Q: A tyrosine sits on a helix of the target, an SCP2 sterol-binding domain-containing protein from a Deltaproteobacteria bacterium. The binder is an antibody Fv.
Target sequence: MAEPLSVKPIFEAMPFSLNKEAVKEAAAVYQFNLSGEGGGQFVVAIKNGACTVQEGVTPAPDATISAAAADYLSVVTGAVPFGLAYINGRLKVEGDLRLVLRLGTYFAPQS
Starting binder: VH: EVQLQQSGPVLVKPGASVKISCKASGYTFTNHEMHWVRQSNGKSLEWIGRIYPESGGTSYKHNFKDKASLTVDKSSSTAYMELHSLTSEDSAVYYCARSLVSYWGQGTTLTVSS VL: QAVVTQESALTTSPGETVTLTCRSSTGAITDDELVNWVQEKPDHLFTGLIAGDNTRVPGVPARFSGSLIGDKAALTITGAQTEDEAIYFCALEGKNDVVFGGGTKLTVL

Modelled complex:
């Protein structure tokens, strides 16, 4: 299989993968900066029970997440716990770290 | 091995400024935020602020915004805290601590005495 | 402003399981809160134990675990050892603040 692992399909699916109960009162803007093959820059906004995703940057996110794309994929697929990746420096977060932890709950299928 | 080595104890008079250093080793310095915390007499811990070494961005607890200034030198993997306009109430042990206050320096004792 | 409350002191014996708790004045501590646990030993030796989402800091013995119990965060020491005699702080990490509890003095007799 010649297709690389890529983050873009994960971000494109986010607006359609919401746990509606988890997001009904949520409001936050996230900047993702994912380096290396299969990475990119994405802006994720959670507001009014909905999620929007745009490629690019925003000037004032509530949190900025930076990682190698492979490291991000390891966390979002569950291969590496978020806390361990964060303590080991595989994910960097500037801004409101609680919002980053909450973001995972918005898309958890069985939480 | 993560290590945070702080500068030695300081004795100063009221009104002085002091700069405390925290040299990091055993990890990539720019991958982790650095927190500063103090412990005064009576055992309470107070968070002072944090710095993101990659960007140089800072945040401070409100009551320390005019007391402390946080900087980094990426080339030496060293974080700094400058404390201004010291009074005897600033006498404490000051610590640097890495992200989620997970790894701590050994502390720097500051004594402000006339 | 948040006030974080811990037991002032607890006593246990070697081999026993002991649980320390951490309560926030602002309400229940939930699974999307960042709770850190830190150990202070004599001569101001601070060691992080549990970070964020109940992740054990690398190198910390497996007898230390973090959890939620009711409205509180908890640190459990399963099979306490004499070297676990220390002061234990919890810290709630917020947007522009980290609020420490007053600490629990654990005595192991």
């Amino acid at each position: 299989m010649a297709e690389p692992l890529s983050v873009k399909p994960i971000f494109e699916a986010m607006p359609f993968s919401l746990n509606k109960e988890a997001v009904k009162e949520a409001a936050a803007v996230y900047q993702f900066n994912l380096s290396g093959e299969g990475g990119g820059q994405f802006v994720v906004a959670i507001k009014n029970g909905a999620c929007t995703v745009q490629e690019g940057v925003t000037p004032a996110p509530d949190a900025t997440i930076s990682a190698a794309a492979a490291d991000y994929l390891s966390v979002v697929t569950g291969a590496v716990p978020f806390g361990l990746a964060y303590i080991n420096g595989r994910l960097k977060v500037e801004g409101d770290l609680r919002l980053v932890l909450r973001l995972g709950t918005y898309f958890a299928p069985q939480s | 091995e993560v290590q945070l080595q702080q500068s030695g104890p300081v004795l100063v008079k009221p009104g002085a400024s002091v700069k405390i250093s925290c040299k990091a080793s055993g990890y990539t310095f720019t991958n982790h935020e650095m927190h500063w915390v103090r412990q005064s007499n009576g055992k309470s811990l107070e968070w002072i602020g944090r710095i993101y070494p990659e960007s140089g961005g800072t945040s401070y607890k409100h009551n320390f915004k005019d007391k402390a200034s946080l900087t980094v030198d990426k080339s030496s993997s060293t974080a700094y805290m400058e404390l201004h306009s010291l009074t005897s109430e600033d006498s404490a042990v000051y610590y640097c601590a890495r992200s989620l206050v997970s790894y701590w320096g050994q502390g720097t004792t500051l004594t402000v005495s006339s | 402003q948040a006030v974080v409350t811990q037991e002032s002191a607890l006593t246990t014996s070697p081999g026993e399981t002991v649980t320390l708790t951490c309560r926030s004045s602002t309400g229940a501590i939930t699974d999307d809160e960042l709770v850190n646990w830190v150990q202070e030993k004599p001569d101001h030796l601070f060691t992080g134990l549990i970070a964020g989402d109940n992740t054990r800091v690398p190198g910390v013995p497996a007898r230390f675990s973090g959890s939620l119990i009711g409205d509180k965060a908890a640190l459990t020491i399963t099979g306490a050892q004499t070297e676990d005699e220390a002061i234990y702080f919890c810290a709630l990490e917020g947007k522009n603040d980290v609020v420490f509890g007053g600490g629990t003095k654990l005595t192991v007799l």
What surrounds that tyrosine?

A: The tyrosine, Y86, lies with I87, L97 and L101 in a hydrophobic helical patch. Nearby are K92 and E94 on a strand, and the helical arginines R98 and R102. Every structure and binding outcome here is computed, and none is measured. Numbering runs sequentially along each chain; binder residues are marked heavy or light, and unmarked ones are the target's. Each step is compared with the baseline, the best design so far.

Q: Does heavy R98→F/light T55→N strengthen predicted binding?

A: No, predicted binding gets weaker. Heavy R98 in CDR-H3 hydrogen-bonds to the backbone of target I87, whereas phenylalanine has no side-chain donor and only grazes that residue. In CDR-L2, light N55 keeps the threonine's contact with G83 but loses L84. Either loss could matter.

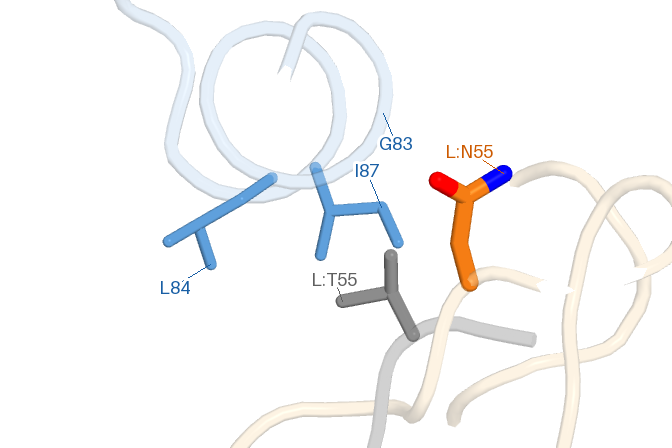
Light T55→N beside target G83, L84 and I87, with the old side chain gray, the new one orange and the target's residues blue. Throughout, dashed lines are the polar contacts of just the one model drawn; the description keeps to bonds found in a majority of the models.

Q: True or false: with heavy T30→L/heavy N31→L/light D53→S, the binder is no longer expected to bind as well as the baseline.

A: True, it is expected to bind less well. Heavy position 31 in CDR-H1 trades packing on K92 for G89, while position 30 stays peripheral. Light S53 loses the aspartate's hydrogen bond to the G83 backbone. The added leucines seem to offer little along this polar edge.

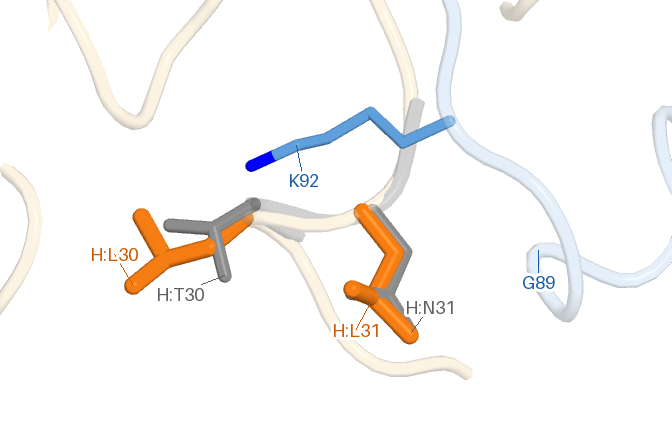
Heavy N31→L and heavy T30→L near target G89 and K92.

Q: Can you say whether the modelled binder attaches better after heavy S55→P/heavy L100→I/light D53→G?

A: No, it is predicted to attach far less well. The baseline's heavy S55 hydrogen-bonds to E94, heavy L100 rests against Y86 and L97, and light D53 bonds to G83. The variant has no reliable placement on the target, so its contacts cannot show which change is responsible.

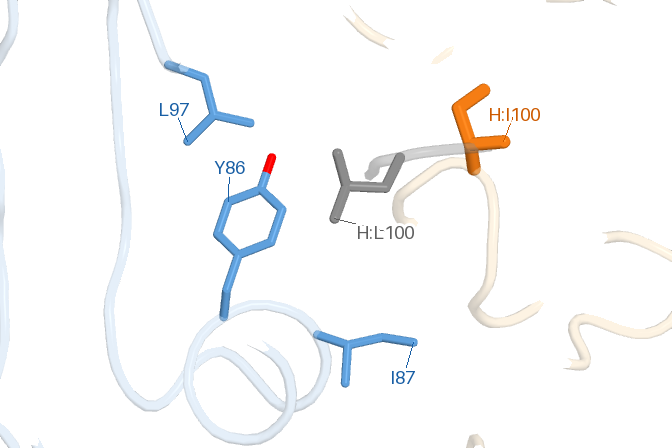
Heavy L100→I with target Y86, I87 and L97.

Q: Does heavy Y52→L/light E33→D/light V57→F strengthen computed binding?

A: No, computed binding weakens. Heavy Y52 in CDR-H2 lies against E94 and hydrogen-bonds to the G95 backbone; leucine hardly reaches either. Light F57 gains packing on I87 and light D33 remains marginal, but light L34 loses L97. The new aromatic contact apparently fails to cover the losses.

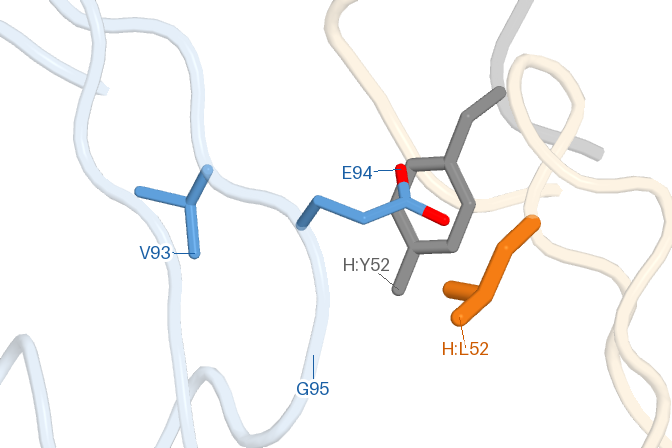
Heavy Y52→L next to target V93, E94 and G95.

Q: True or false: heavy R50→K/light E33→D/light L34→D leaves predicted binding below the baseline's.

A: True, the prediction is for weaker binding. Light L34 in CDR-L1 packs against target L97, R98 and L101, and aspartate exchanges all that for a salt bridge to R102. The other two positions lose only glancing contacts. This suggests that a charge pair is a poor substitute for hydrophobic cover here.

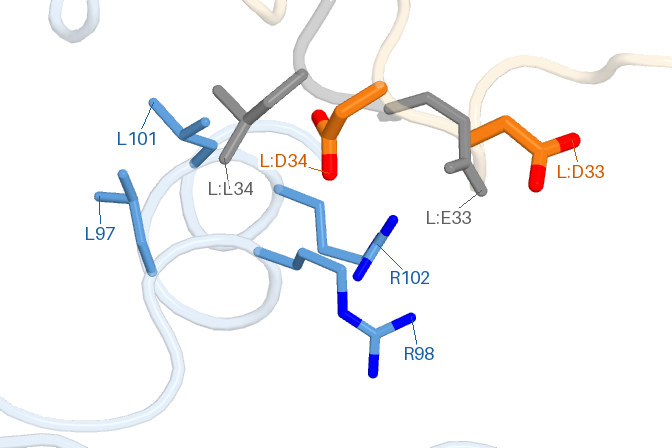
Light L34→D and light E33→D facing target L97, R98, L101 and R102.

Q: After heavy H32→F/heavy E54→K, is the binder expected to attach better than before?

A: Yes, it is expected to attach better, and this becomes the baseline. Heavy H32 contacts I87, N88 and G89; phenylalanine covers Y86, I87 and G89, bringing a nonpolar ring to the hydrophobic patch. Heavy E54 only brushes K92, whereas lysine packs against E94 and forms a salt bridge with it. Heavy S99 also replaces heavy E33 as the hydrogen-bond partner of Y86. Both mutations make chemical sense, and their shares cannot be separated.

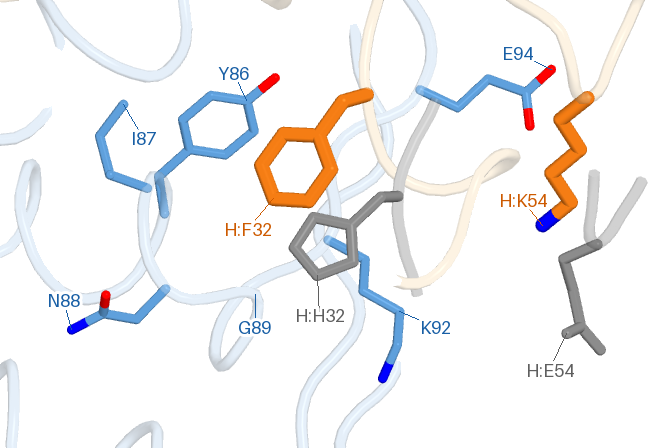
Heavy H32→F and heavy E54→K with target Y86, I87, G89, K92 and E94.

Q: Does heavy F32→R/light A51→T/light T55→V strengthen modelled binding?

A: No, modelled binding gets much weaker. Heavy R32 still touches Y86 and hydrogen-bonds to the backbones of Y86 and L91, but it gives up packing on I87 and G89. Contacts at the two light positions hardly change. Putting a charge where the ring sits is the likeliest cost, though it is not isolated.

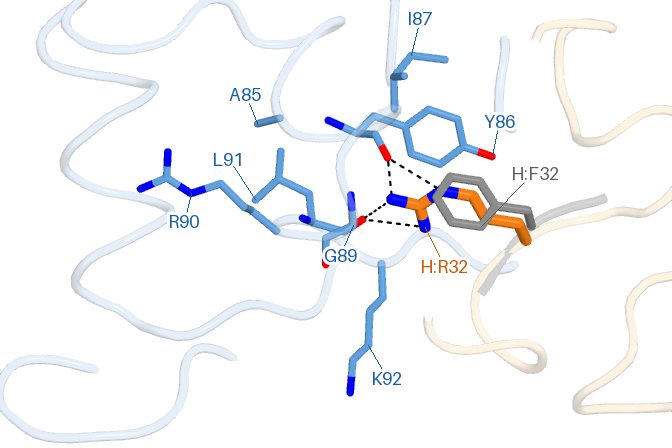
Heavy F32→R among target Y86, I87, G89 and L91.

Q: True or false: with heavy Y52→N/heavy S99→A/light T55→I, the binder is predicted to fall short of the baseline.

A: False; it is predicted to bind about as well, and the baseline stays. Heavy N52 hydrogen-bonds to E94, replacing the tyrosine's packing there and its bond to the V93 backbone. Heavy A99 loses the serine's bond to Y86, while light I55 shifts from L84 to I87 and keeps G83. Gains and losses may cancel.

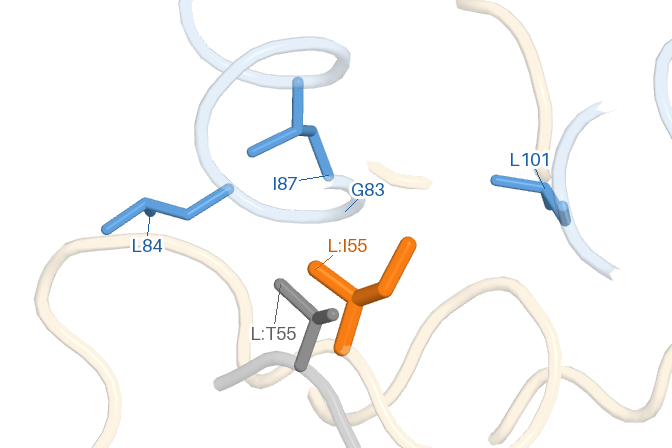
Light T55→I beside target G83, L84 and I87.

Q: Can you say whether heavy Y52→S/heavy G57→K/light D32→N improves computed attachment?

A: Yes, the computed attachment is better, and these mutations join the baseline. With the bulky tyrosine gone, heavy S52 and heavy S55 both hydrogen-bond to E94, although heavy K54 loses its salt bridge. Small hydroxyls plausibly suit that carboxylate. Light position 32 goes from no stable contact to a backbone hydrogen bond with target R98, which also gains packing from light K95 and is no longer close to the like-charged heavy R50. Heavy K57 makes no lasting contact, so its role is unexplained.

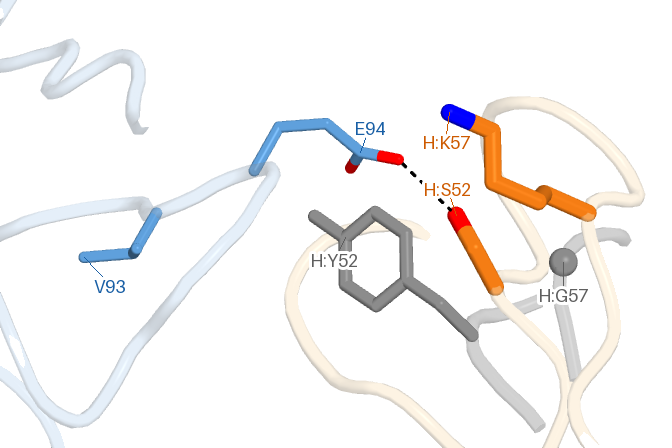
Heavy Y52→S and heavy G57→K near target V93 and E94.

Q: Does heavy S52→L/heavy Y103→F/light D53→V strengthen predicted binding?

A: No, predicted binding stays about the same, so the baseline holds. Heavy L52 swaps the E94 hydrogen bond for packing on G95. Light V53 loses the salt bridge that aspartate now makes with R102, and heavy F103 loses a faint touch on I87. Neither polar link seems indispensable, perhaps because heavy E33 and heavy K54 add packing.

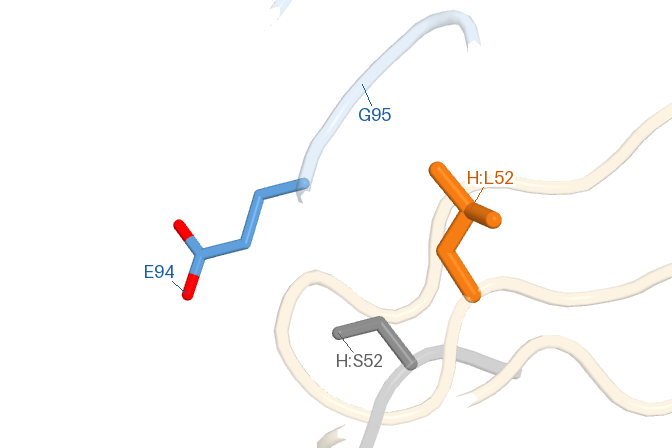
Heavy S52→L beside target E94 and G95.

Q: True or false: light D31→Q/light N32→W/light K95→E lowers the expected affinity.

A: True, the expected affinity is lower. Light D31 holds R102 through packing, a salt bridge and a backbone hydrogen bond; glutamine keeps none of them. Light W32 leaves target R98, reaching A22 and Y106 and making a backbone bond with R102. In CDR-L3, light E95 stops packing on target R98 and sits near the like-charged D96. Both charge changes look unfavorable.

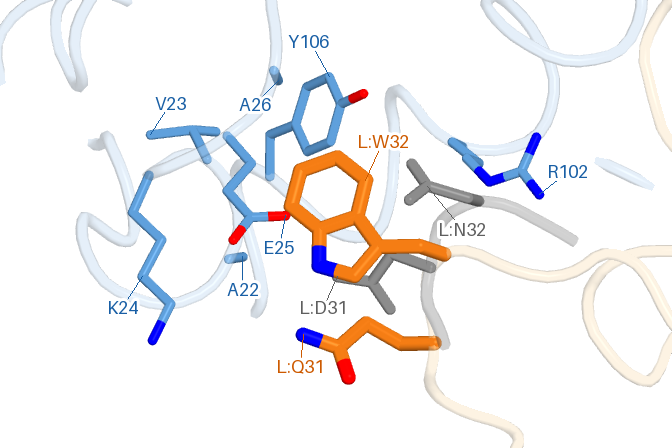
Light N32→W and light D31→Q near target A22, R102 and Y106, with the old binder laid onto the new pose.

Q: After heavy S52→T/heavy S99→P/light G94→P, does the modelled binder attach better?

A: No, it attaches less well in the model, and its pose shifts. Heavy T52 loses the E94 bond, as does heavy S55. Heavy P99 packs on Y86 and L97 but cannot hydrogen-bond to the tyrosine, and light P94 stays at the fringe. Two prolines may constrain the CDR3 loops unhelpfully.

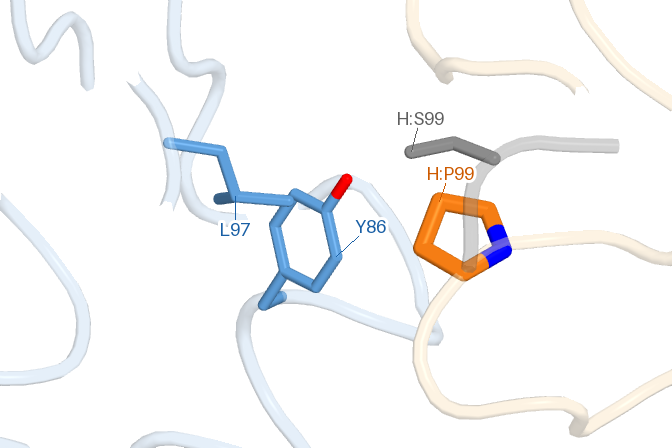
Heavy S99→P against target Y86 and L97.

Q: Does heavy L100→R/light D31→F/light D53→H strengthen computed binding?

A: No, computed binding gets far weaker, and no trustworthy pose emerges. The mutations put a charge in place of the leucine lying on Y86 and L97, and remove both aspartates that pair with R102. Damage to both regions is plausible, but there are no new contacts to confirm it.

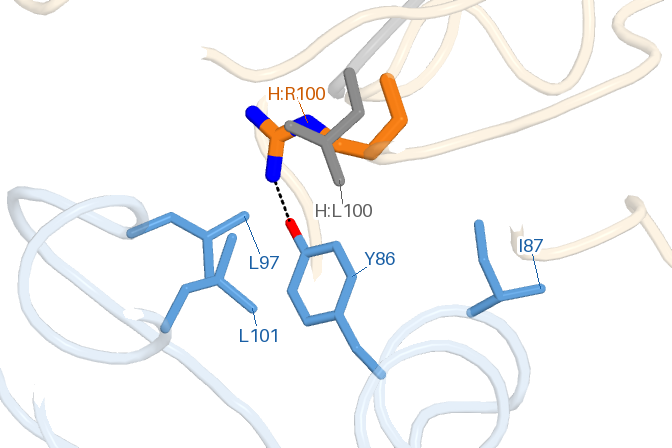
Heavy L100→R with target Y86, I87, L97 and L101.

Q: True or false: with heavy S55→Y/heavy S99→D/light D31→S, the binder is predicted to bind less well than the baseline.

A: True, and the predicted drop is large. Heavy Y55 and heavy D99 keep the serines' hydrogen bonds to E94 and Y86, but light S31 lets go of R102, and heavy S52 loses E94. Placing a carboxylate beside the hydrophobic patch may also be costly, even with its hydrogen bond intact.

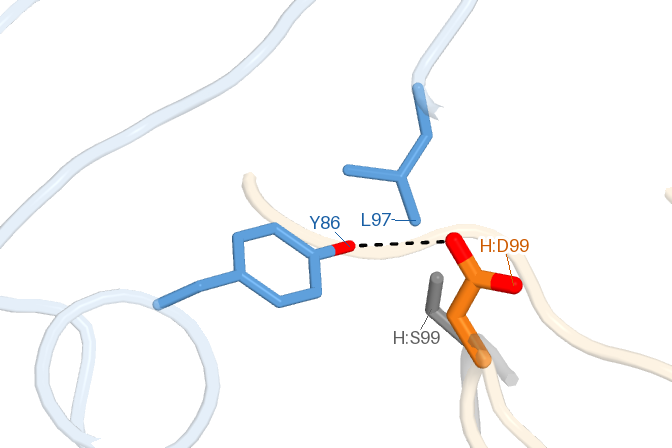
Heavy S99→D next to target Y86 and L97.

Q: Can you say whether heavy S55→N/light E33→N makes the expected attachment better?

A: No, it is expected to attach less well. Heavy N55 loses the bond to E94, and light N33 loses the glutamate's backbone hydrogen bond with R102. Their neighbors heavy S52 and light N32 lose bonds too, although heavy K54 regains its E94 salt bridge. These polar networks appear sensitive to modest changes in shape.

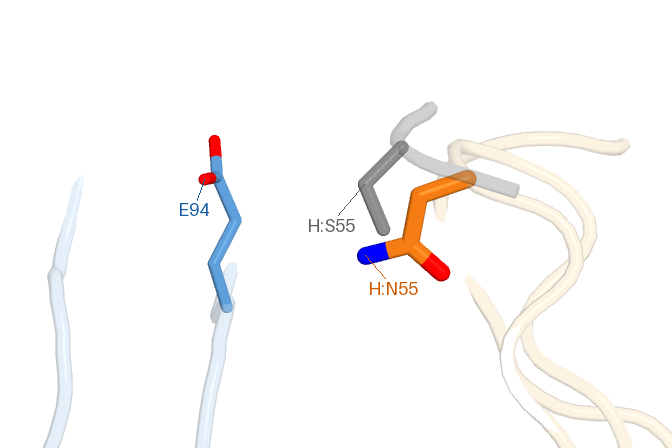
Heavy S55→N beside target E94.

Q: Does heavy S99→Y/heavy L100→I strengthen modelled binding?

A: No, modelled binding gets much weaker. Heavy Y99 trades the serine's hydrogen bond for packing on Y86 and L97, the leucine's former partners, while heavy I100 makes no stable contact. Light N32 and light K95 both lose target R98. The large ring may crowd out its neighbor, or isoleucine's earlier branching may fit poorly.

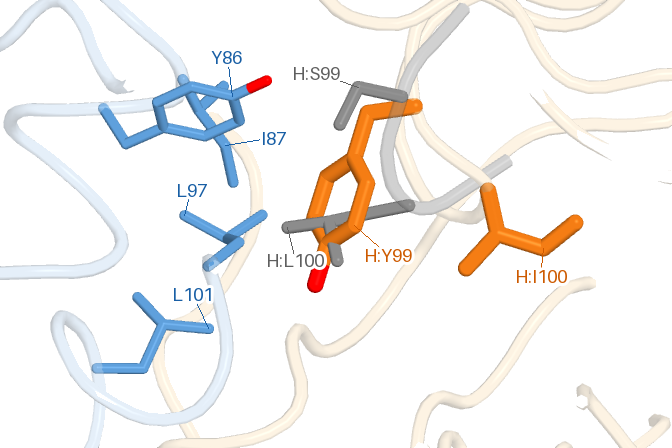
Heavy S99→Y and heavy L100→I with target Y86, I87, L97 and L101.

Q: True or false: heavy N31→Q/light N32→D/light L34→E reduces predicted binding.

A: True, it is predicted to bind less well. Heavy Q31 keeps the K92 contact. Light D32 exchanges its bond with target R98 for a salt bridge to R102, and light E34 retains L101 but loses target R98. Both serine bonds to E94 also vanish. Extra acid near the arginines does not seem to repay the lost contacts.

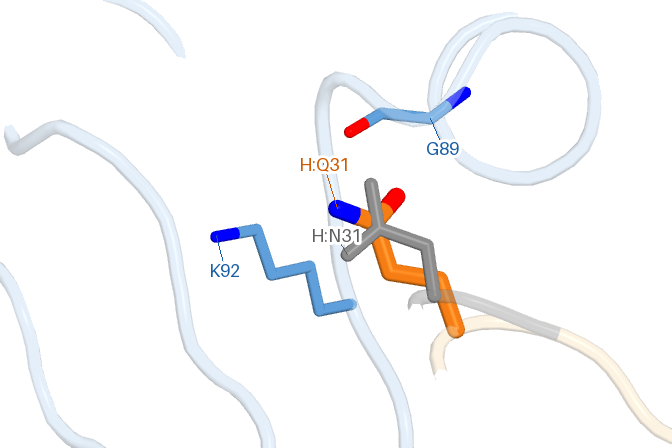
Heavy N31→Q near target G89 and K92.

Q: After light L34→Q/light T55→S, is the computed attachment better than before?

A: No, the computed attachment is poorer. Light Q34 keeps L101 but loses the leucine's packing on target R98. Light S55 keeps G83 and adds packing and a backbone hydrogen bond at L84, yet heavy F32 loses G89 and heavy S52 loses E94. With no charge introduced, the result hints that leucine's nonpolar shape matters.

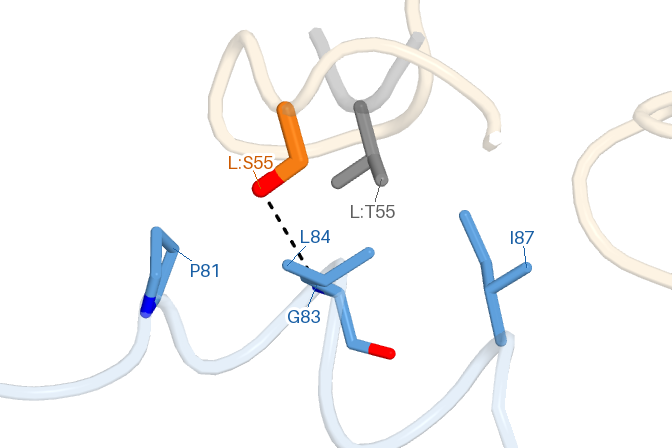
Light T55→S beside target G83, L84 and I87.

Q: Which design is best overall?

A: The one carrying heavy H32→F/heavy Y52→S/heavy E54→K/heavy G57→K/light D32→N. It is predicted to bind far better than the start, with a confidently modelled interface.
Final binder: VH: EVQLQQSGPVLVKPGASVKISCKASGYTFTNFEMHWVRQSNGKSLEWIGRISPKSGKTSYKHNFKDKASLTVDKSSSTAYMELHSLTSEDSAVYYCARSLVSYWGQGTTLTVSS VL: QAVVTQESALTTSPGETVTLTCRSSTGAITDNELVNWVQEKPDHLFTGLIAGDNTRVPGVPARFSGSLIGDKAALTITGAQTEDEAIYFCALEGKNDVVFGGGTKLTVL

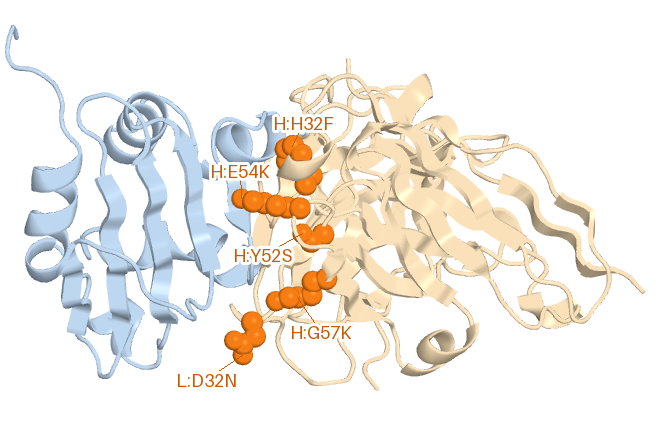
The whole final complex, with the target pale blue, the binder pale orange and the side chains that differ from the start as orange spheres.

Q: What does this target want from a binder?

A: The predictions favor nonpolar cover over the helical patch: phenylalanine at heavy 32 on Y86 and I87, leucine at heavy 100 on Y86 and L97, and leucine at light 34 on target R98 and L101. Heavy 99 does best small and neutral, and heavy R98 supplies a hydrogen bond to the I87 backbone.

Around that core, they favor serines at heavy 52 and 55 facing E94, though position 52 has some latitude. Light D31 pairs with R102, supported by the more replaceable light D53, while light N32 and light K95 engage target R98.

They disfavor charges in the hydrophobic core, bulk or proline at heavy 99, polar replacements for light L34, and acid at light 95 beside D96. Because every step combines mutations, these single-position preferences remain inferences.